Student: A tyrosine on the target, a DUF465 domain-containing protein from Thermodesulfobacteriales, helps line a pocket that holds the last residue of a 79-residue minibinder.

The target sequence is: MDKELIRQYAEKNPEIRELFERHQSLERELENLLRRVYLTSEEEIRKKQIQKEKLALKDRIYALIKREGG

The starting binder is: SELEEAYREALAEIDEDVENSVDDPEEQRRERIVYRARVEQAYRIIREAVASGSASTEEGVDALLVFLRQVIKAISKQF

Backbone model:
């Protein structure tokens, strides 16, 4: 599913907008972590947490979109 | 070798990052194939540079890790 389509749904649905904004915030944090070649053990844990939370947000966004499109 | 060990560790990292970023098992399988291939291609180039003396083993490992970070960013941006 394309981010631009999700942005269109986010304009109409505040719940989707909140989830998408949180996903984008986590994406920026992950990009900052990955600027370094070597991460500390704590940073590796945070990277995994971010990835898993982004996945959960993605799944929730898709479920809301399917409900609206249906 | 240190370079080969780094390569094997990079493949394991790809598997973990795909698992953390993709929920569907069939999509995980396809994504692993795509991203492992990118790392393997980079590894072949780096390995040749080290074998020819154009780069040290340490420089080769560093180059591989830099490339790995770009791949991880790509995996993690998927929707």
């Amino acid at each position: 599913m394309d981010k631009e389509l999700i942005r269109q749904y986010a304009e109409k649905n505040p719940e989707i907008r909140e989830l998408f904004e949180r996903h984008q915030s986590l994406e920026r944090e992950l990009e900052n972590l990955l600027r370094r070649v070597y991460l500390t053990s704590e940073e590796e844990i945070r990277k995994k947490q971010i990835q898993k939370e982004k996945l959960a947000l993605k799944d929730r966004i898709y479920a809301l979109i399917k409900r609206e499109g249906g | 070798s240190e370079l080969e060990e780094a390569y094997r560790e990079a493949l394991a990292e790809i598997d973990e990052d795909v698992e953390n970023s993709v929920d569907d098992p069939e999509e995980q399988r396809r994504e692993r194939i795509v991203y492992r291939a990118r790392v393997e291609q980079a590894y072949r180039i780096i390995r040749e540079a080290v074998a020819s003396g154009s780069a040290s083993t340490e420089e080769g490992v560093d180059a591989l890790l830099v490339f790995l970070r770009q791949v991880i960013k790509a995996i993690s941006k998927q929707f």

How do they fit together?

Tutor: That tyrosine is target Y62, and the residue in the pocket is binder F79. The binder's first helix faces target K47, K48 and Q51, while its third runs along target L30 and L34 to a loop carrying V37 and Y38. All the structures here are modelled, and the effects on binding are computed from them rather than measured.

Student: Would you expect the first step, V22Y/R69M/F79K in the binder, to destabilise the complex?

Tutor: Yes, it is likely destabilised severely, so the starting design stays. Originally, binder V22 grazes target L55, R69 hydrogen-bonds to the target loop's backbone, and F79 nestles among target residues including I6, F20, I61 and Y62. The variant has no reliable placement. Putting a charge in that largely hydrophobic pocket is a plausible cause, but no swap is isolated.

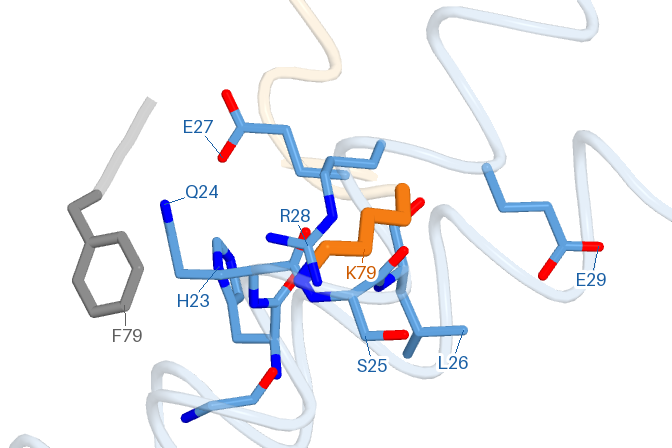
Binder F79K, laid onto the earlier pose near target H23, Q24 and E27, with the old side chain gray, the new one orange and target residues blue. Each close-up shows one of several predicted models, with close polar atoms joined by dashes; the text follows the consensus of the predictions, so the two can differ.

Student: How does N20Y affect affinity for the target?

Tutor: No discernible effect is predicted, and it is not kept. In the first helix, binder N20 hydrogen-bonds to target Q51. Tyrosine gives up that bond and lies against target Q51 and K52, perhaps an even trade of polar contact for packing.

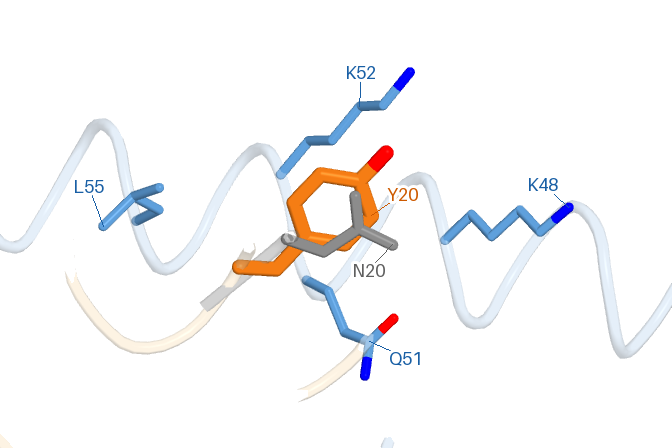
Binder N20Y beside target K48, Q51, K52 and L55.

Student: Good or bad for binding: S21W/L65I/S76W?

Tutor: Very bad, by the prediction, so it is dropped. Binder S21 and S76 start out hydrogen-bonded to the target, S21 with K58 and S76 with Q51 and K54, while binder L65 rests on the target loop. No dependable pose emerges afterwards. Tryptophan may be too bulky where serine fits, though the blame cannot be divided.

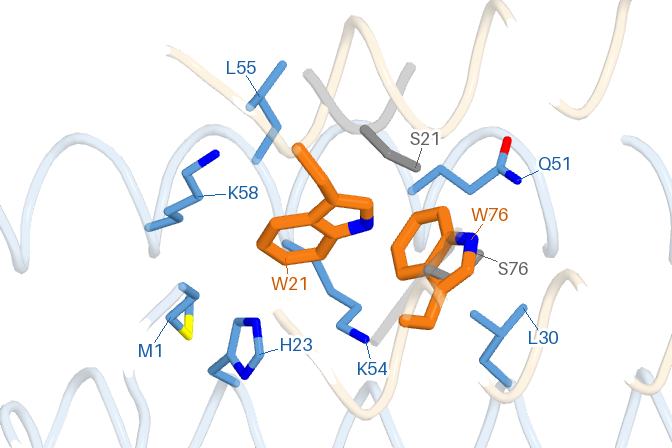
Binder S76W and S21W with target L30, Q51, K54, L55 and K58.

Student: Would D62R destabilise the complex?

Tutor: No, it is likely stabilised, and this becomes the best design so far. In the third helix, binder D62 hydrogen-bonds to target Y38, whereas arginine leans on target V37. Binder R69 also gains contact with target L34. Arginine's long hydrocarbon stem may suit this loop better than a short acid does.

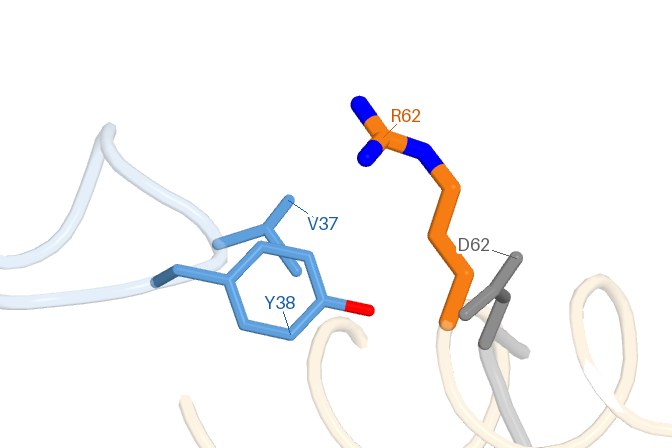
Binder D62R next to target V37 and Y38.

Student: Evaluate the effect on affinity of adding D23E.

Tutor: Predicted affinity hardly moves, so aspartate stays. This binder loop residue touches target L55 and sits near the negative charge of target D59. Glutamate is longer but preserves both the packing and the presumed repulsion.

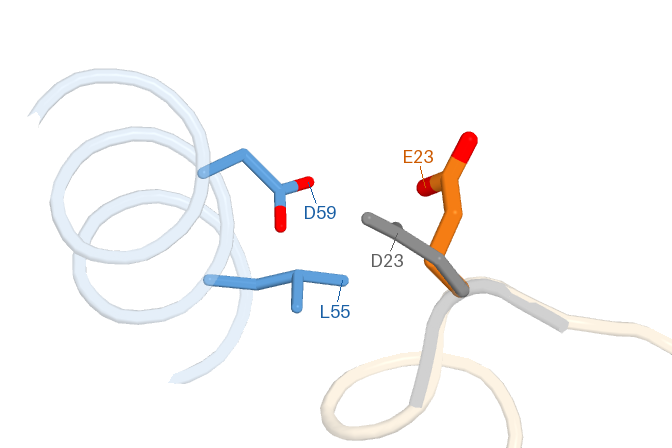
Binder D23E near target L55 and D59.

Student: Is R69N/K73L/K77F good or bad for binding?

Tutor: Good, the prediction says, and all three third-helix swaps carry forward. Binder N69 loses arginine's salt bridge to target E44 but still bonds to target backbone, now at L34 and R36. Binder K73 only skims target L34, whereas leucine covers L30, E31 and L34. Binder F77 trades a salt bridge with target E31 for packing against E27. Hydrophobic coverage may outweigh the lost charge pairs, but the credit belongs to the set.

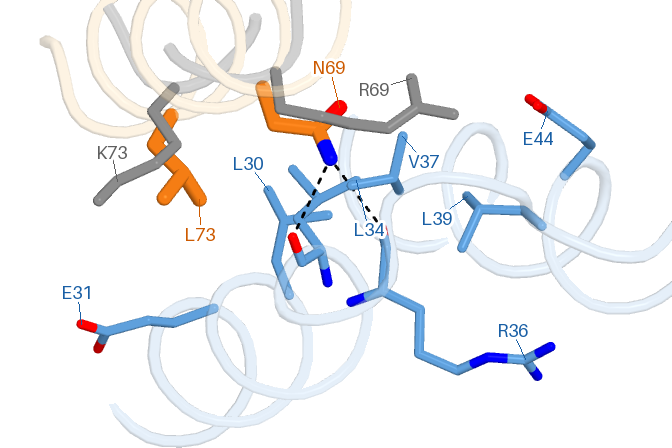
Binder R69N and K73L with target L30, E31, L34, R36 and E44.

Student: Would you expect L68Y to destabilise the complex?

Tutor: Yes, it is likely destabilised, so leucine stays. Binder L68, in the third helix, has no consistent target contact, and tyrosine scarcely reaches target K47. A backbone hydrogen bond appears between binder S21 and target K58, but binder S76 loses its bond to target Q51. The larger ring may shift the helices while adding little.

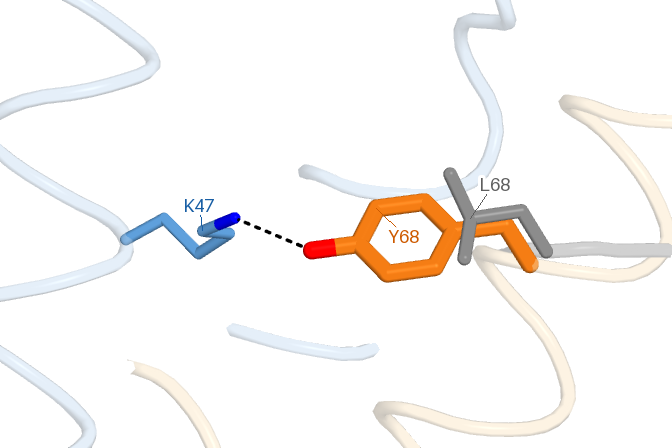
Binder L68Y near target K47.

Student: What does D23S do to affinity?

Tutor: Nothing discernible is predicted, and it is set aside. Serine removes the like charge beside target D59 and hydrogen-bonds to it, but gives up packing on target L55. Those changes may cancel.

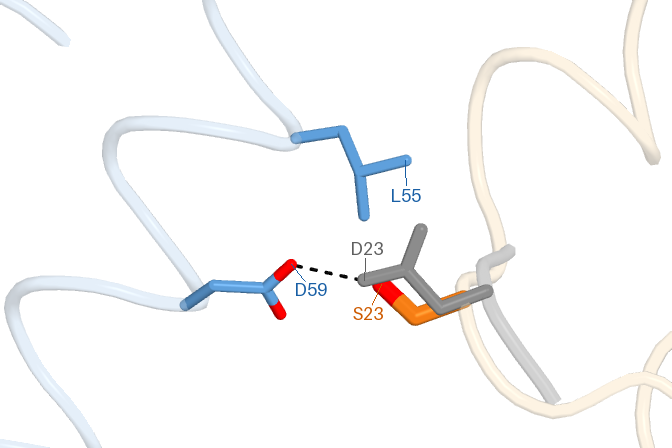
Binder D23S with target L55 and D59.

Student: Good or bad for binding: Q78L?

Tutor: Bad, as modelled, so glutamine stays. Either side chain at the binder's tail only brushes target K58. However, neighbouring binder F79 loses contact with target I61, suggesting that the swap disturbs how the ring sits in its pocket.

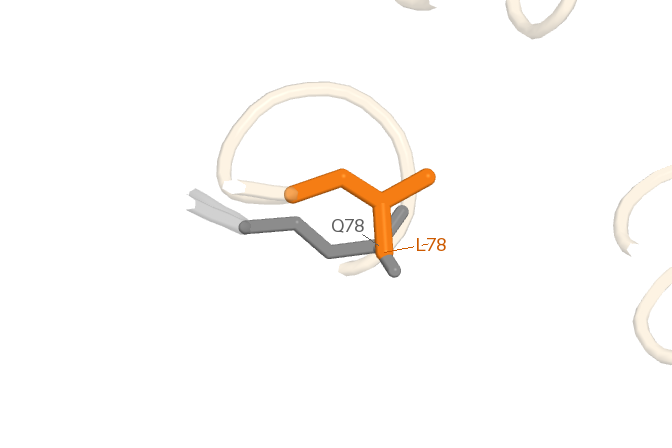
Binder Q78L, with no target residue close enough to be drawn.

Student: Does L73Q/F77Y/F79M destabilise the complex?

Tutor: Yes, it likely does, and none of it is kept. Binder Q73 keeps target E31 and L34 but loses L30. Binder Y77 keeps target E27 and adds packing on K3. Binder M79 remains in the pocket but no longer packs against target I61 or Y62. Thinner hydrophobic contact at 73 or 79 could explain the loss, though this step cannot separate the swaps.

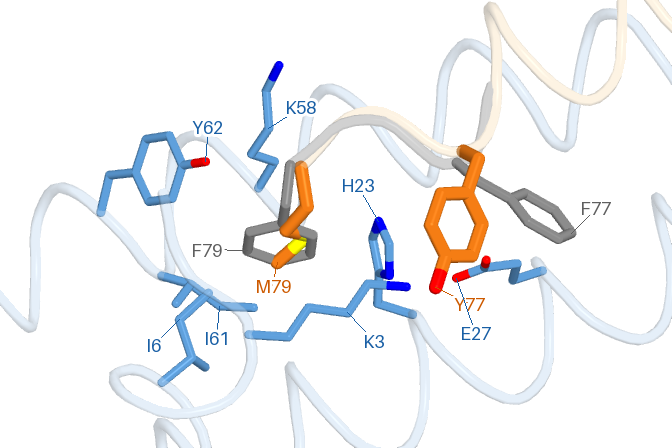
Binder F79M and F77Y with target K3, I6, E27, I61 and Y62.

Student: Evaluate the effect of N20L/D23R/V66A on affinity.

Tutor: Predicted affinity increases, making this the best design so far. Binder L20 forgoes the hydrogen bond to target Q51 and lies along K48, Q51 and K52, whose side chains offer nonpolar stems. Binder R23 keeps target L55 and turns the like-charge pairing with D59 into a salt bridge. Binder A66, like valine, hardly meets target V37, and binder D17 loses its bridge to target K47. Arginine combines packing with a favorable polar contact, as neither glutamate nor serine does there, but its share of the gain is unknown.

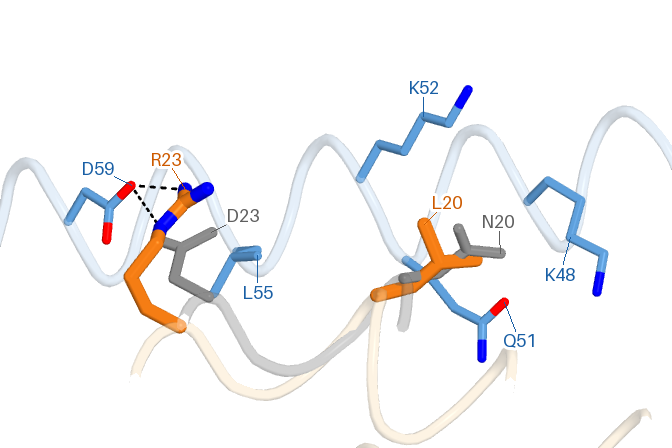
Binder N20L and D23R with target K48, Q51, K52, L55 and D59.

Student: Is V22T good or bad for binding?

Tutor: It is predicted to be good, and it carries forward. Valine and threonine both just graze target L55 from the binder's loop, so direct contact does not explain it. Elsewhere, binder R23 gains packing on target D59, binder F77 on target E31, and binder F79 adds a backbone hydrogen bond with target K58. A polar residue of similar shape may let the interface settle differently.

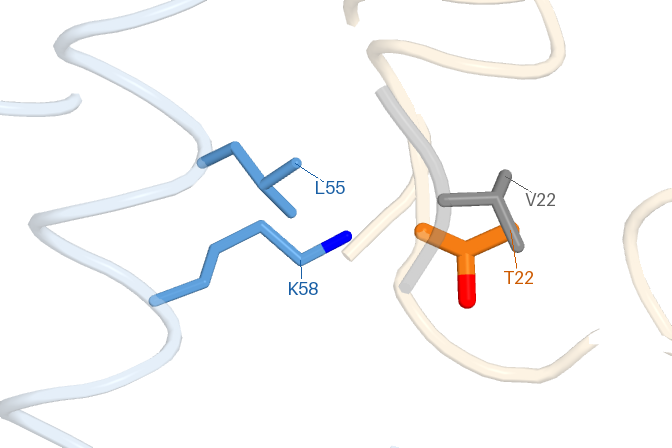
Binder V22T near target L55 and K58.

Student: Would you expect E13W to destabilise the complex?

Tutor: Yes, it is likely destabilised, so glutamate stays. Binder E13, in the first helix, forms salt bridges with target K47 and K48. Tryptophan replaces them with packing on target L39, E44 and K47. Although binder D17 regains its bridge to target K47, these lysines seem better served by an acid than by a large ring.

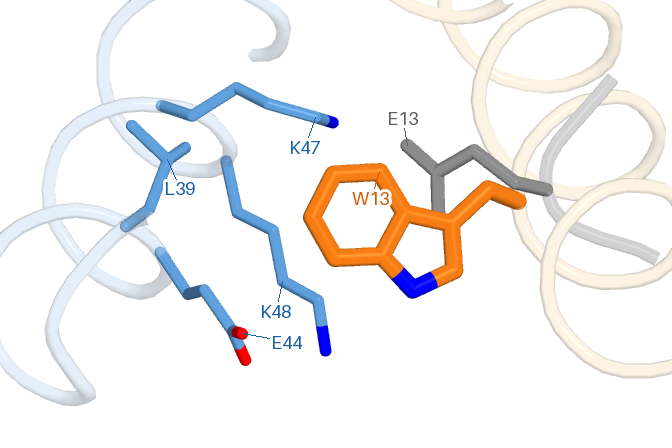
Binder E13W with target L39, E44, K47 and K48.

Student: How does S21H/R29P/I72V affect affinity?

Tutor: Predicted affinity decreases, and the set is dropped. Binder H21 loses serine's backbone hydrogen bond with target K58, while binder V72 touches target L34 as isoleucine does. Binder position 29 has no regular target contact either way, but proline could disrupt the second helix. Binder F77 also loses target E31, and binder F79 its bond with target K58. Any of the swaps could contribute.

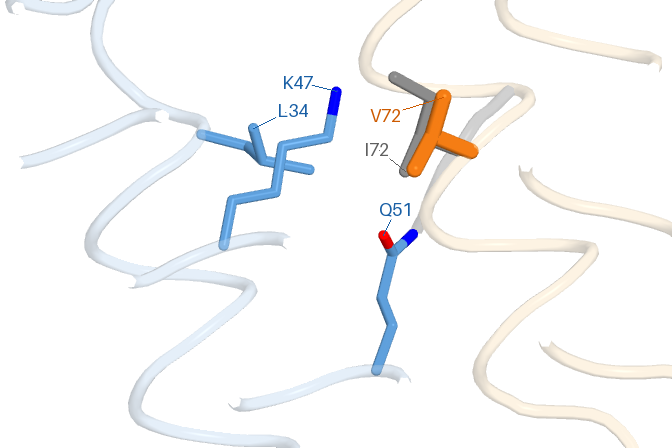
Binder I72V with target L34, K47 and Q51.

Student: Good or bad for binding: L65H?

Tutor: Neither, by the prediction, so leucine stays. Binder L65 rests against target V37 and Y38, and histidine keeps only Y38. Nearby, binder N69 moves a hydrogen bond from the backbone of target L34 to that of V37, so the loop seems able to accommodate the change.

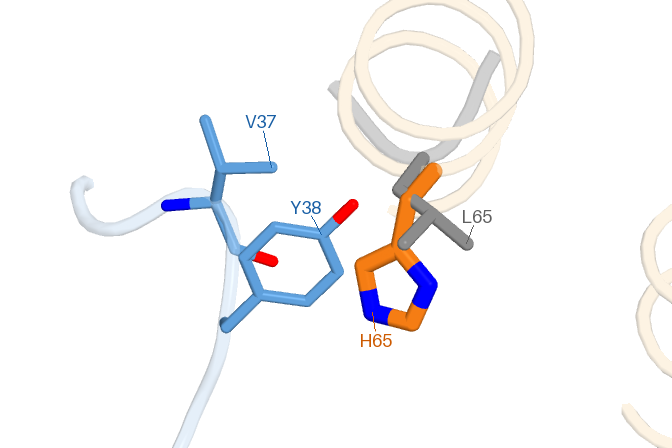
Binder L65H beside target V37 and Y38.

Student: Would L65W destabilise the complex?

Tutor: No, stability likely stays the same, and it is not adopted. Tryptophan also keeps only target Y38. Binder A66 now meets target V37 and binder R62 gains a backbone hydrogen bond with target Y38, yet the extra bulk brings no evident net benefit.

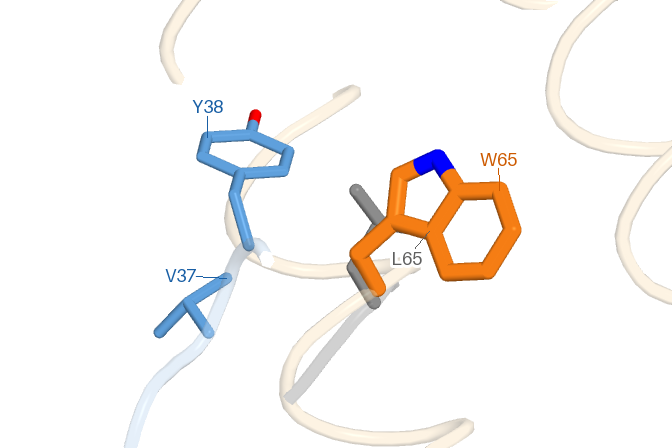
Binder L65W beside target V37 and Y38.

Student: Evaluate the effect of I72S on affinity.

Tutor: No clear change is expected, and isoleucine stays. Serine gives up third-helix packing on target L34 and hydrogen-bonds to target K47, which also regains its salt bridge with binder D17. Binder L65 loses target V37, and binder E13 comes near the like charge of target E44. The gains and losses may balance.

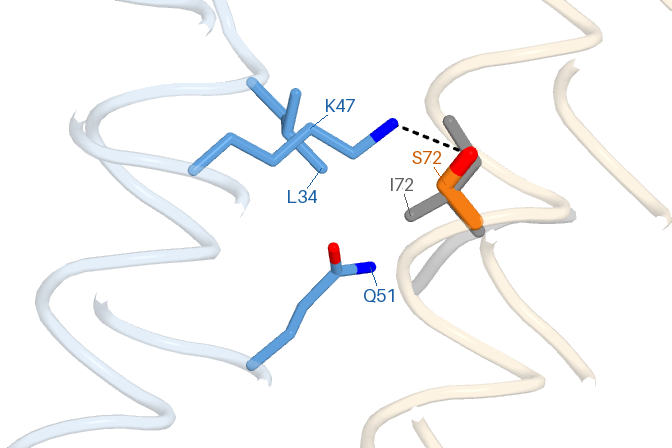
Binder I72S with target L34, K47 and Q51.

Student: Is T22E good or bad for binding?

Tutor: Very bad, as predicted, so threonine stays. Where threonine only skims target L55, glutamate forms a salt bridge with target K58, and binder S76 gains a bond to target Q51. But backbone hydrogen bonds vanish between binder F79 and target K58, and between binder F77 and target K3. The acid may draw that lysine, K58, away from the binder's tail, so a new salt bridge can cost more than it brings.

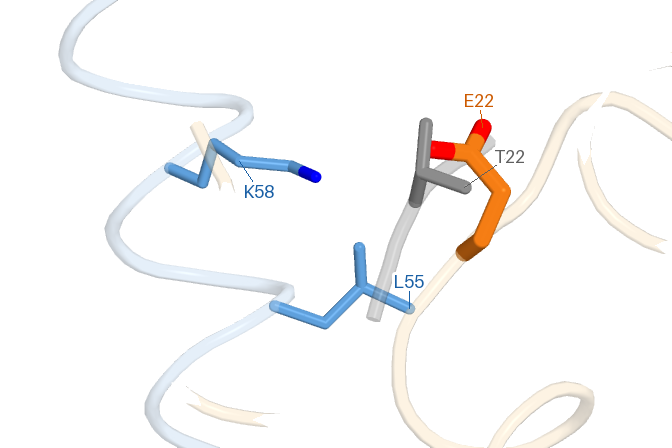
Binder T22E near target L55 and K58.

Student: Would you expect L65A to destabilise the complex?

Tutor: No, stability is likely unchanged, and leucine is retained. Alanine loses target V37 but still touches Y38, and binder N69 again shifts a bond to the backbone of target V37. With alanine, histidine and tryptophan all tolerated, size appears to matter little here.

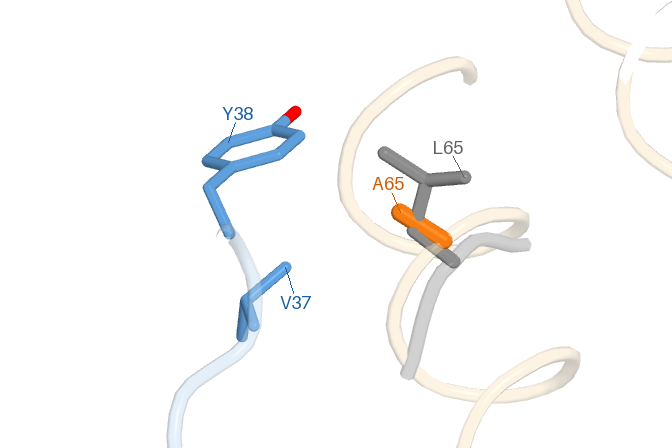
Binder L65A beside target V37 and Y38.

Student: Which design is best overall?

Tutor: The one reached with V22T, which carries N20L/V22T/D23R/D62R/V66A/R69N/K73L/K77F. It is predicted to bind far better than the start, and its interface is modelled with confidence.

Its sequence is: SELEEAYREALAEIDEDVELSTRDPEEQRRERIVYRARVEQAYRIIREAVASGSASTEEGVRALLAFLNQVILAISFQF

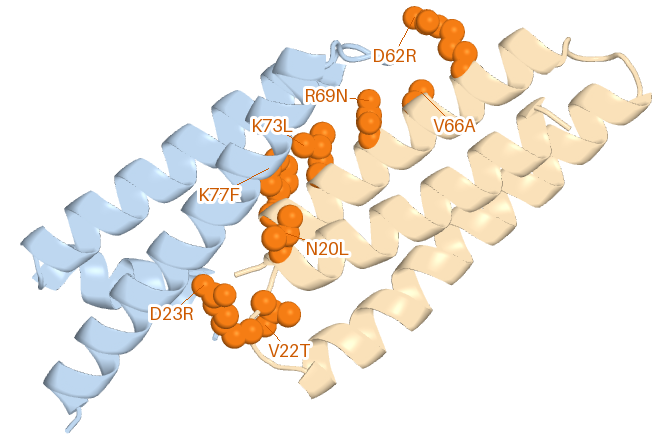
The whole final complex, with the target pale blue, the binder pale orange and side chains that differ from the start as orange spheres.

Student: So what does this target want from a binder?

Tutor: The predictions favor phenylalanine at binder 79, filling the pocket around target I6, F20, I61 and Y62, though its replacements appear only alongside other swaps. Along the third helix they favor, as a group, asparagine at 69 to bond with target backbone, leucine at 73 to cover target L30 and L34, and phenylalanine at 77 against target E27 and E31. Arginine at 62 suits the target loop, while 65 is permissive and 72 accepts serine as well as isoleucine.

On the binder's first helix and the following loop, they favor acids at 13, 16 and 17 facing target K47 and K48, with the direct evidence at 13. Leucine at 20 and arginine at 23, opposite target D59, do well in combination with alanine at 66, and so does threonine as a single swap at 22, beside the retained serine at 21.

They argue against glutamate at binder 22, tryptophan at 13, tyrosine at 68 and leucine at 78. Less certainly, because the swaps come in groups, they disfavor bulky rings at 21 and 76, proline in the second helix, and lysine or methionine in place of the terminal phenylalanine.